Q: The target is a CRM domain-containing protein from Thermoprotei, possibly just one domain of it: MSSSVFQRKDIPVVNIGKKGLDEAVLEEIKNVLKARGIVKVKLLKNFREAYGLSPEEAAVVLSQRLSAEIVGVRGFVIVLKKTIRGH

The starting binder is a nanobody, numbered sequentially along its chain: EVQLVESGGGLVQAGGSLRLSCAASGFTGRILLMTWYRQAPGKEREWVAAISEEGVTDYADSVKGRFTISRDNSKNTVYLQMNSLKPEDTAVYYCNVVEKLTPRSARRYWGQGTQVTVSS

This is the structural model for those sequences.
């Protein structure tokens, strides 16, 4: 896996913080995926402390909730992309 | 009462295979994730593989292509099929379940661990 995706500044970022995995946050990410095809999800400190999920675990949960592919995980940033085979 | 019961560990030669099982029971909340971790002597516990409620999976790079996580949809049982085992895979393997408690928090449960020893 190339590290270049994490260095790209043109990928939209959505933060997950104290609200956790609430429906509004998930819908925001889904809309970004629909509009742009790719998203960086940043796990903020208060989410990490409250949920206790590792970035790798959070990526699996998000992939399920959003029907999105995991491109990669680096630090506390998860890159997801739209699933082409959605039908 | 929450219970995690692991099985399937043992001694195996390099190149061999083992299948680990973890049966989870007694949960009243929604299970977000079932995960395998491992810990070798003198090392920190490391994530190995995870499977979500609906079957989304991911793996640590060190095991990808060799290990397969799966679950039985009729019960909360998770499996880890371990192929092409290497001495470096020697560790205690722990089943882990993450249960959703509130919109903002989750609770983590650990099994007792099962020993996997891979001889060269």
């Amino acid at each position: 896996m190339s590290s270049s995706v994490f260095q790209r500044k043109d990928i939209p970022v959505v933060n997950i913080g104290k609200k956790g995995l609430d429906e509004a946050v998930l819908e925001e990410i889904k809309n970004v995926l629909k509009a742009r095809g790719i998203v960086k999800v940043k796990l903020l400190k208060n989410f990490r402390e409250a949920y206790g999920l590792s970035p790798e675990e959070a990526a699996v949960v998000l992939s399920q909730r959003l029907s999105a592919e995991i491109v990669g995980v680096r630090g506390f940033v998860i890159v997801l992309k739209k699933t082409i085979r959605g039908h | 009462e929450v219970q995690l019961v692991e099985s399937g560990g043992g001694l195996v030669q390099a190149g061999g295979s083992l299948r680990l099982s973890c049966a989870a029971s007694g949960f009243t909340g929604r299970i977000l994730l079932m995960t395998w971790y491992r810990q070798a002597p003198g090392k920190e516990r490391e994530w190995v593989a995870a499977i979500s409620e609906e079957g989304v999976t991911d793996y640590a790079d060190s095991v990808k292509g060799r290990f397969t996580i799966s679950r039985d949809n009729s019960k909360n049982t998770v499996y880890l099929q371990m192929n092409s085992l290497k001495p470096e895979d020697t560790a205690v393997y722990y089943c882990n379940v993450v249960e959703k408690l509130t919109p903002r928090s989750a609770r983590r449960y650990w099994g007792q661990g099962t020993q996997v020893t891979v001889s060269s």

Where do they meet?

A: Mainly on the target's helical surface from Ala50 to Arg65, with nearby Ile70 and a loop around Lys18. All three of the nanobody's CDR loops and part of its framework take part. The structures and outcomes here come from a structural model and, though plausible, are unverified by experiment.

Q: The first candidate swaps Pro103 to Asn and Arg108 to Phe in CDR3. What happens?

A: Pro103's backbone hydrogen-bonds to target Tyr51, while Arg108 bonds to the target's Gly52 backbone and forms a salt bridge with Glu57. Predicted affinity falls sharply, so the starting design remains the incumbent, the best so far. No reliable pose emerges. Phenylalanine cannot make either of arginine's bonds, a plausible cause, though the swaps are not separated.

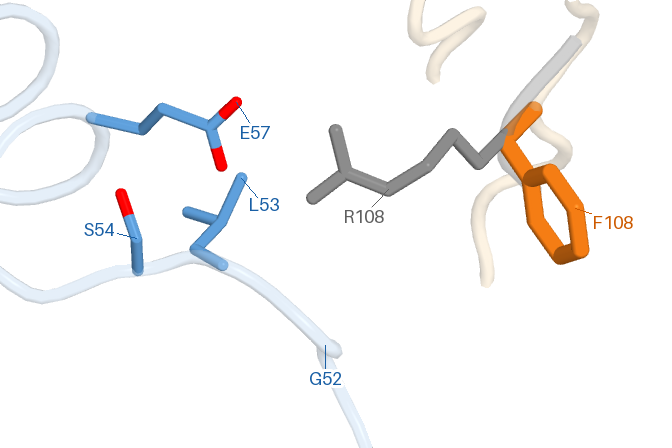
Arg108 to Phe, overlaid on the earlier pose near Gly52 and Glu57, with the old side chain gray, the new one orange and target residues blue. Only one of the repeated predictions is pictured each time, with dashes for its possible hydrogen bonds; the description keeps to bonds found in a majority of the models.

Q: What about Leu33 to Lys with Glu54 to Thr?

A: Leu33 in CDR1 rests against target Glu57 and Val60. Glu54 in CDR2 lies against target Gln64 and bonds to it through its backbone. This pair is predicted to destabilize the complex severely and is dropped. The binder's placement becomes uncertain; burying a charge beside a valine may be costly.

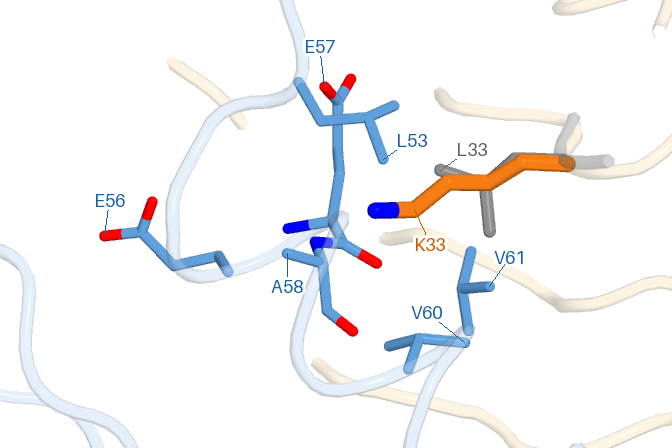
Leu33 to Lys, overlaid on the earlier pose near target Glu57, Val60 and Val61.

Q: And Glu54 to Asn with Ser105 to Met?

A: Glu54 has those contacts with target Gln64, and Ser105 in CDR3 only grazes target Ala50 and Tyr51. The candidate is expected to be a weaker binder, so the incumbent stays. Without a dependable pose the cause is unclear, though losing the negative charge at 54 could contribute.

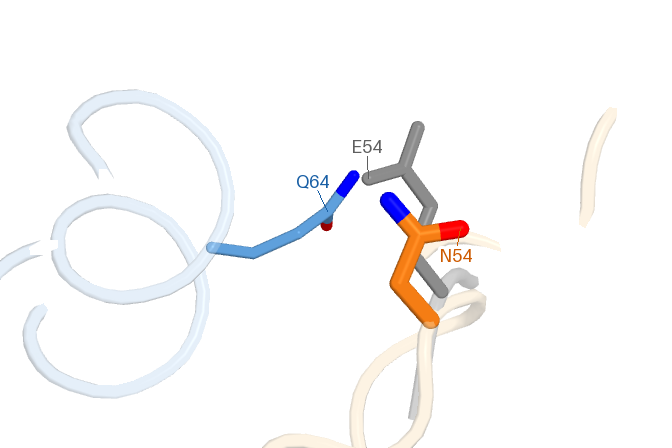
Glu54 to Asn beside target Gln64.

Q: How does Glu54 to Asp fare with Arg104 to Lys?

A: Glu54 meets target Gln64, while Arg104 in CDR3 bonds to the target's Lys18 backbone and leans on Lys19. Predicted affinity holds about level, and neither swap is kept. Asp54 preserves both the charge and the Gln64 contacts. Lys104 retains only the Lys19 contact, suggesting that arginine's hydrogen bond is dispensable.

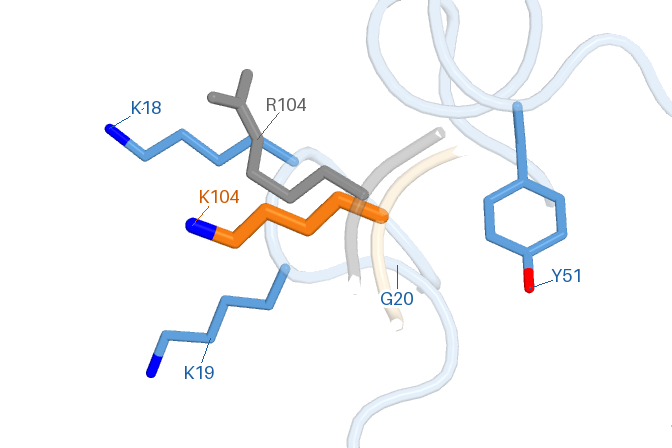
Arg104 to Lys near target Lys18 and Lys19.

Q: Suppose the swaps are Asp58 to Val and Ser105 to Tyr?

A: Asp58 in CDR2 touches target Ile70, and Ser105 skims Ala50 and Tyr51. Binding is predicted to change little, leaving the incumbent in place. Val58 sits against target Glu56 and Val60 instead, apparently an even trade, and Tyr105's ring hardly reaches Tyr51.

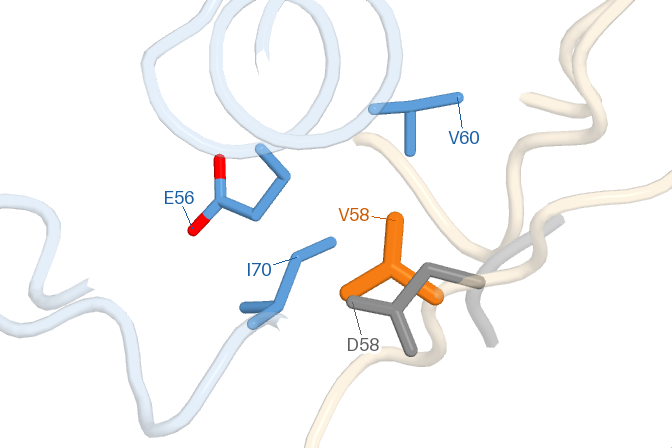
Asp58 to Val among target Glu56, Val60 and Ile70.

Q: What do Arg30 to Glu and Ser52 to Ala do?

A: Arg30 in CDR1 has no lasting target contact, while Ser52 in CDR2 touches and hydrogen-bonds to target Gln64. The pair is predicted to boost binding and becomes the incumbent. Ala52 still nestles against Gln64, and the binder's Gly55 gains a backbone bond to it, perhaps replacing serine's. Glu30 just brushes target Arg65, whose positive charge should suit an acid better than another arginine. Either swap could be responsible.

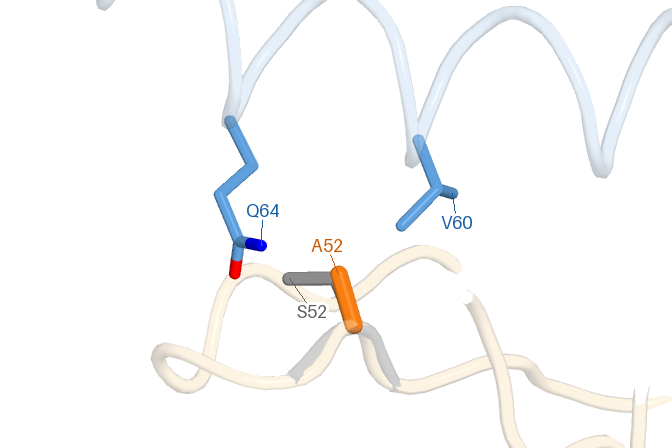
Ser52 to Ala near target Val60 and Gln64.

Q: From there, what about Leu33 to Pro and Val56 to Ala?

A: Leu33 now covers target Glu57, Val60 and Val61, and Val56 in CDR2 rests on Gln64. The candidate is expected to be a much weaker binder and is set aside. It finds no convincing pose. Both swaps remove nonpolar surface, and proline may also distort the backbone.

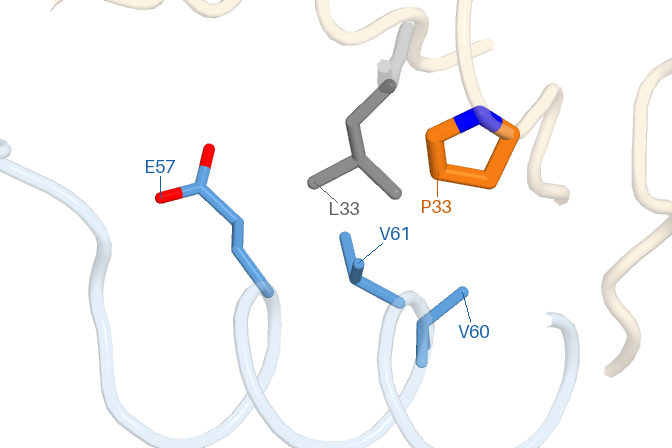
Leu33 to Pro near target Glu57, Val60 and Val61.

Q: And the binder's Ala50 to Val with Glu53 to Gln?

A: In CDR2, Ala50 scarcely touches target Val60, and Glu53's backbone bonds to Gln64. These swaps are predicted to diminish binding, so neither is kept. Val50 presses on Val60, but Gln53 only skims Gln64. The binder's Tyr37 also stops packing against target Glu57, and Asp58 leaves Ile70. The added bulk may nudge the surfaces apart, or the lost charge may matter.

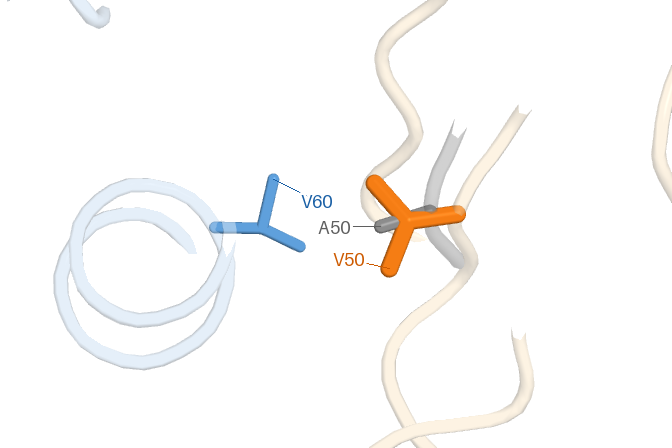
Binder Ala50 to Val beside target Val60.

Q: What comes of Pro103 to His and Arg104 to Ile?

A: In the incumbent, Pro103 touches target Asp22 and makes backbone bonds to Leu21 and Tyr51, while Arg104 leans on Lys19. Predicted affinity is essentially unchanged, and the incumbent stands. His103 keeps the Leu21 and Asp22 contacts, and Ile104 still meets Lys19. The Tyr51 bond goes, as does binder Glu53's bond to Gln64, so neither seems essential.

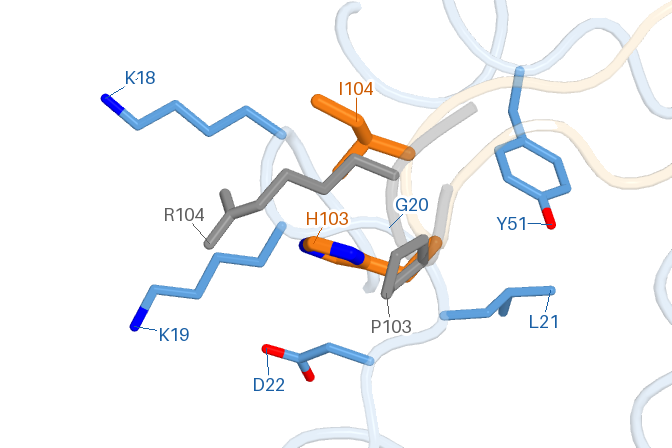
Pro103 to His and Arg104 to Ile near target Lys19, Leu21, Asp22 and Tyr51.

Q: How about Leu33 to Asn with Thr102 to Tyr?

A: Leu33 spans target Glu57, Val60 and Val61, and Thr102 in CDR3 makes a backbone bond to Tyr51. A large drop in affinity is predicted, and the pair is discarded. No pose is trustworthy. Asparagine, like lysine and proline, probably covers the valines poorly, although each Leu33 swap comes with a second change.

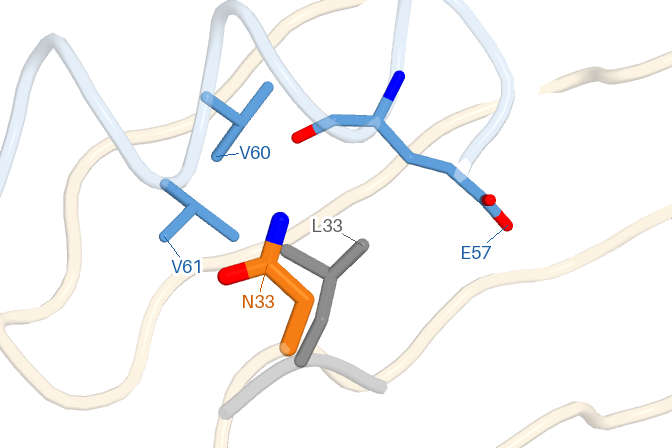
Leu33 to Asn, overlaid on the earlier pose near target Glu57, Val60 and Val61.

Q: What happens with Lys100 to Leu and Arg104 to Tyr?

A: Lys100 in CDR3 sits near the like charge of target Arg65, and Arg104 lies along Lys19. Together the swaps are predicted to stabilize the complex, making this the incumbent. Leu100 settles against target Tyr51, Tyr104 keeps the Lys19 contact, and the binder's Leu32 gains one with Val61. Relief of charge repulsion is a likely reason, perhaps chiefly at 100, since the earlier neutral isoleucine at 104 brings no evident gain.

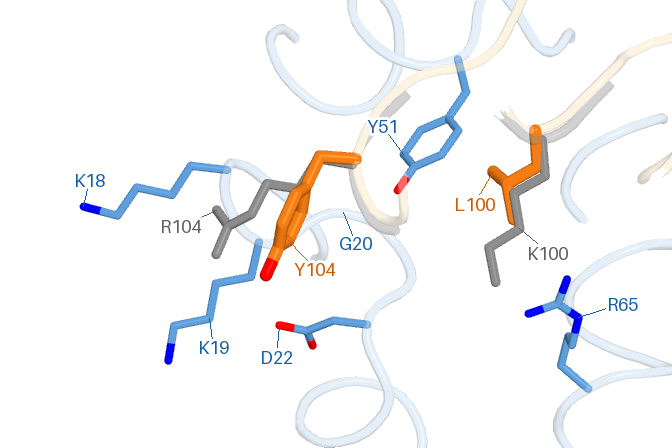
Lys100 to Leu and Arg104 to Tyr near target Lys19, Tyr51 and Arg65.

Q: And Gly55 to Ile with Asp58 to Glu?

A: Gly55's backbone bonds to target Gln64, and Asp58 touches Ile70. The pair is predicted to diminish binding greatly, so the incumbent stays. Glu58 reaches both Val60 and Ile70, and some packing appears elsewhere, but binder positions 53, 54 and 55 all lose their backbone bonds to Gln64. A branched side chain may not fit the turn that glycine allows.

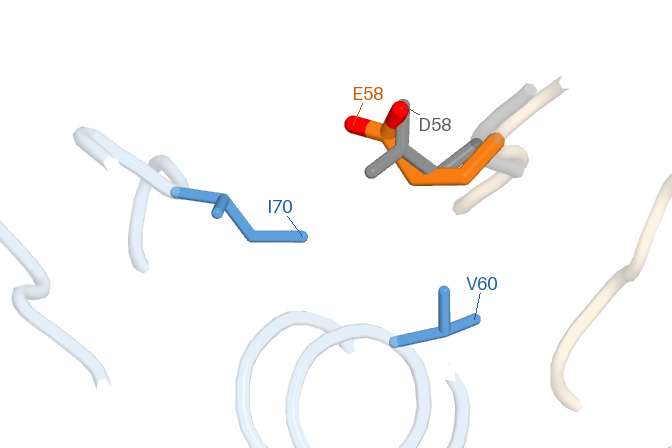
Asp58 to Glu near target Val60 and Ile70.

Q: What of Glu30 to Gln and Thr35 to Lys?

A: Glu30 now forms a salt bridge with target Arg65, and Thr35 in CDR1 lightly touches Glu57. Predicted affinity falls steeply, and both swaps are dropped. The pose is unresolved. Glutamine gives up the charge pairing, while lysine, though opposite in charge to Glu57, may be too long for the space.

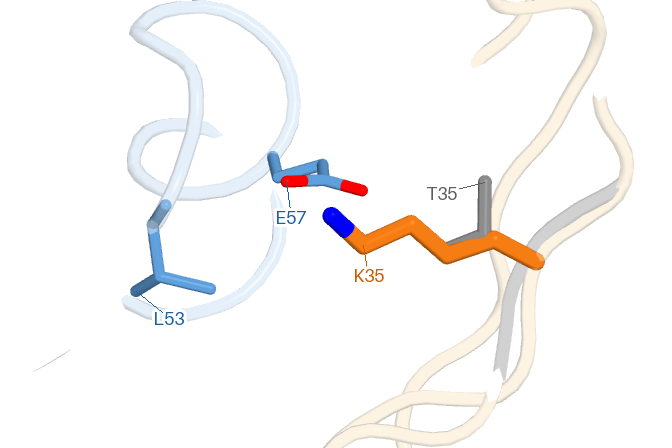
Thr35 to Lys, overlaid on the earlier pose near target Leu53 and Glu57.

Q: How do Thr57 to Met and Leu100 to Arg compare?

A: Thr57 in CDR2 grazes target Val60, and Leu100 rests on Tyr51. This candidate is expected to bind more weakly and is not kept. Met57 still only grazes Val60, while the binder's Leu32 shifts from Val61 to Tyr51. Arg100 bonds to the target's Leu21 backbone but puts positive charge back beside Arg65, which probably outweighs that bond.

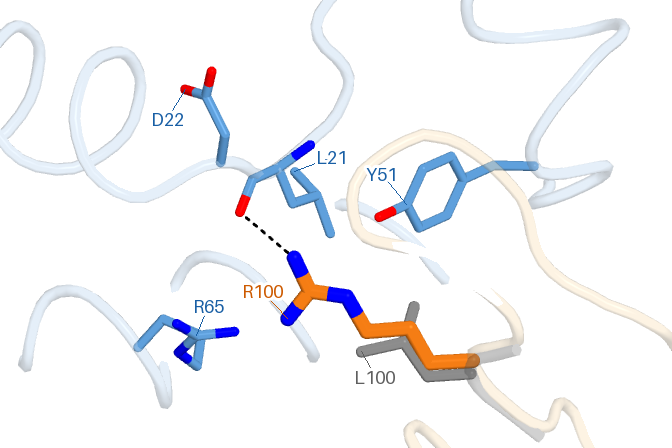
Leu100 to Arg near target Leu21, Tyr51 and Arg65.

Q: Suppose Gly55 to Ile is paired with Pro103 to Asp?

A: The old residues make backbone bonds, Gly55 to target Gln64 and Pro103 to Tyr51. The swaps are predicted to destabilize the complex badly, and the incumbent remains. Neither new residue holds a steady contact. Despite some new CDR2 packing, the binder's Glu53 loses its bond to Gln64, Tyr104 leaves Lys19, and Ala106 loses a backbone bond to target Ala50. Suspicion falls on Ile55, now shared by two large losses, though Asp103 may contribute.

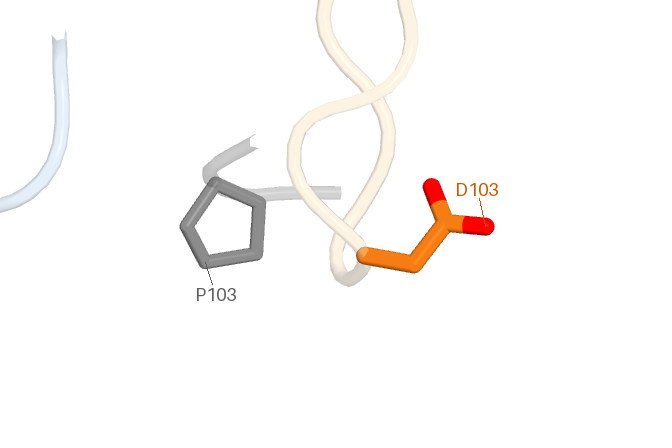
Pro103 to Asp, with the old binder overlaid on the new pose and no target residue close enough to draw.

Q: And Gly55 to Ser with Pro103 to Ile?

A: The same bonds to target Gln64 and Tyr51 are involved. Here the complex is predicted to be about as stable as the incumbent, which stays. Ile103 keeps the Tyr51 bond and touches target Asp22. Positions 53 to 55 again lose their Gln64 bonds, so that loss alone cannot explain the Ile55 results. Serine's smaller size may be easier to accommodate.

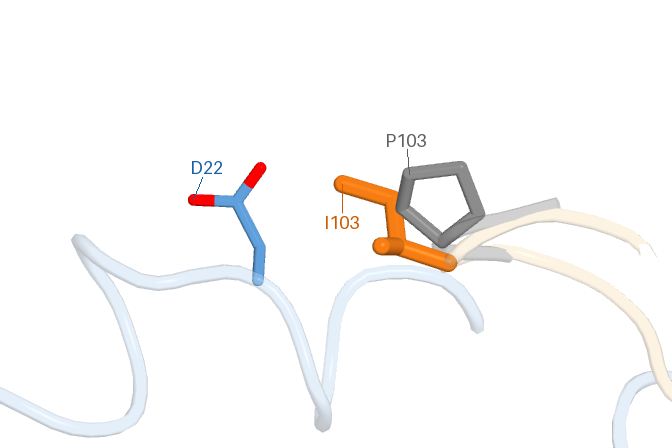
Pro103 to Ile beside target Asp22.

Q: What about Thr57 to Ser and Ser105 to Gly?

A: Both old contacts are faint, Thr57 with target Val60 and Ser105 with Ala50 and Tyr51. Predicted affinity rises, and this becomes the incumbent. The new residues touch just as lightly, but the binder's Thr35 and Trp47 now pack against target Glu57, and Tyr104 against Lys18. Glu53's bond to Gln64 goes, as do the Tyr51 contacts of Leu100 and Pro103. Smaller residues may let the loops reseat, though the contacts give no clear explanation.

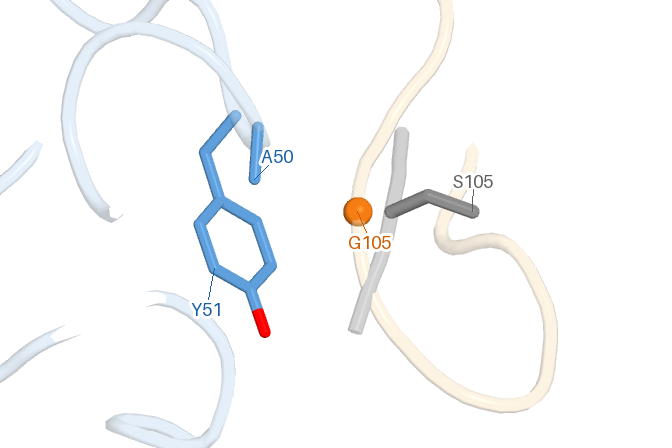
Ser105 to Gly near target Ala50 and Tyr51.

Q: Which design is best overall?

A: That last one, carrying Glu30, Ala52, Ser57, Leu100, Tyr104 and Gly105. Its interface is confidently modelled, and it is expected to be a much stronger binder than the start: EVQLVESGGGLVQAGGSLRLSCAASGFTGEILLMTWYRQAPGKEREWVAAIAEEGVSDYADSVKGRFTISRDNSKNTVYLQMNSLKPEDTAVYYCNVVELLTPYGARRYWGQGTQVTVSS

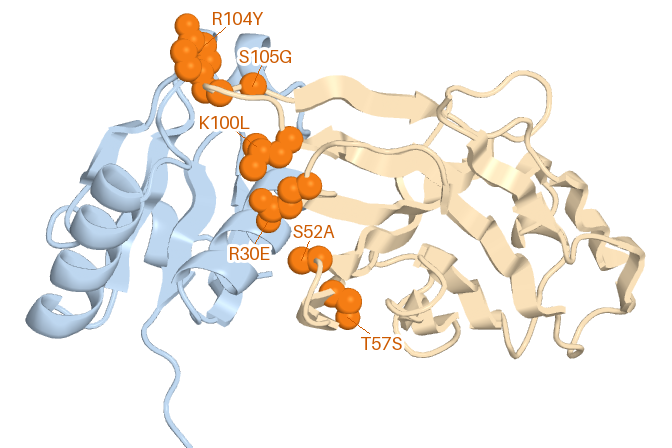
The final complex, with the target pale blue, the binder pale orange and side chains that differ from the start as orange spheres.

Q: What does this target want from a binder?

A: The predictions favor nonpolar cover over its helical face: binder Leu32 and Leu33 on target Val60 and Val61, Val98 on Leu53, and Ala106 on Tyr51. Target Glu57 is held by Arg108's salt bridge and framework Tyr37's hydrogen bond, with Thr35 and Trp47 alongside. Target Gln64 takes backbone bonds from binder positions 54 to 56, with an acid favored at 54 and small residues at 52 and 55. Target Arg65 pairs with the binder's Glu30 and Glu53 and suits a neutral residue at 100. Positions 103 to 105 accept more variety.

Since every swap comes paired, the cautions are inferences too. The predictions weigh against positive charge near target Arg65 and, on the binder, against polar residues or proline at 33, added bulk at 35, 50 or 55, and giving up Arg108.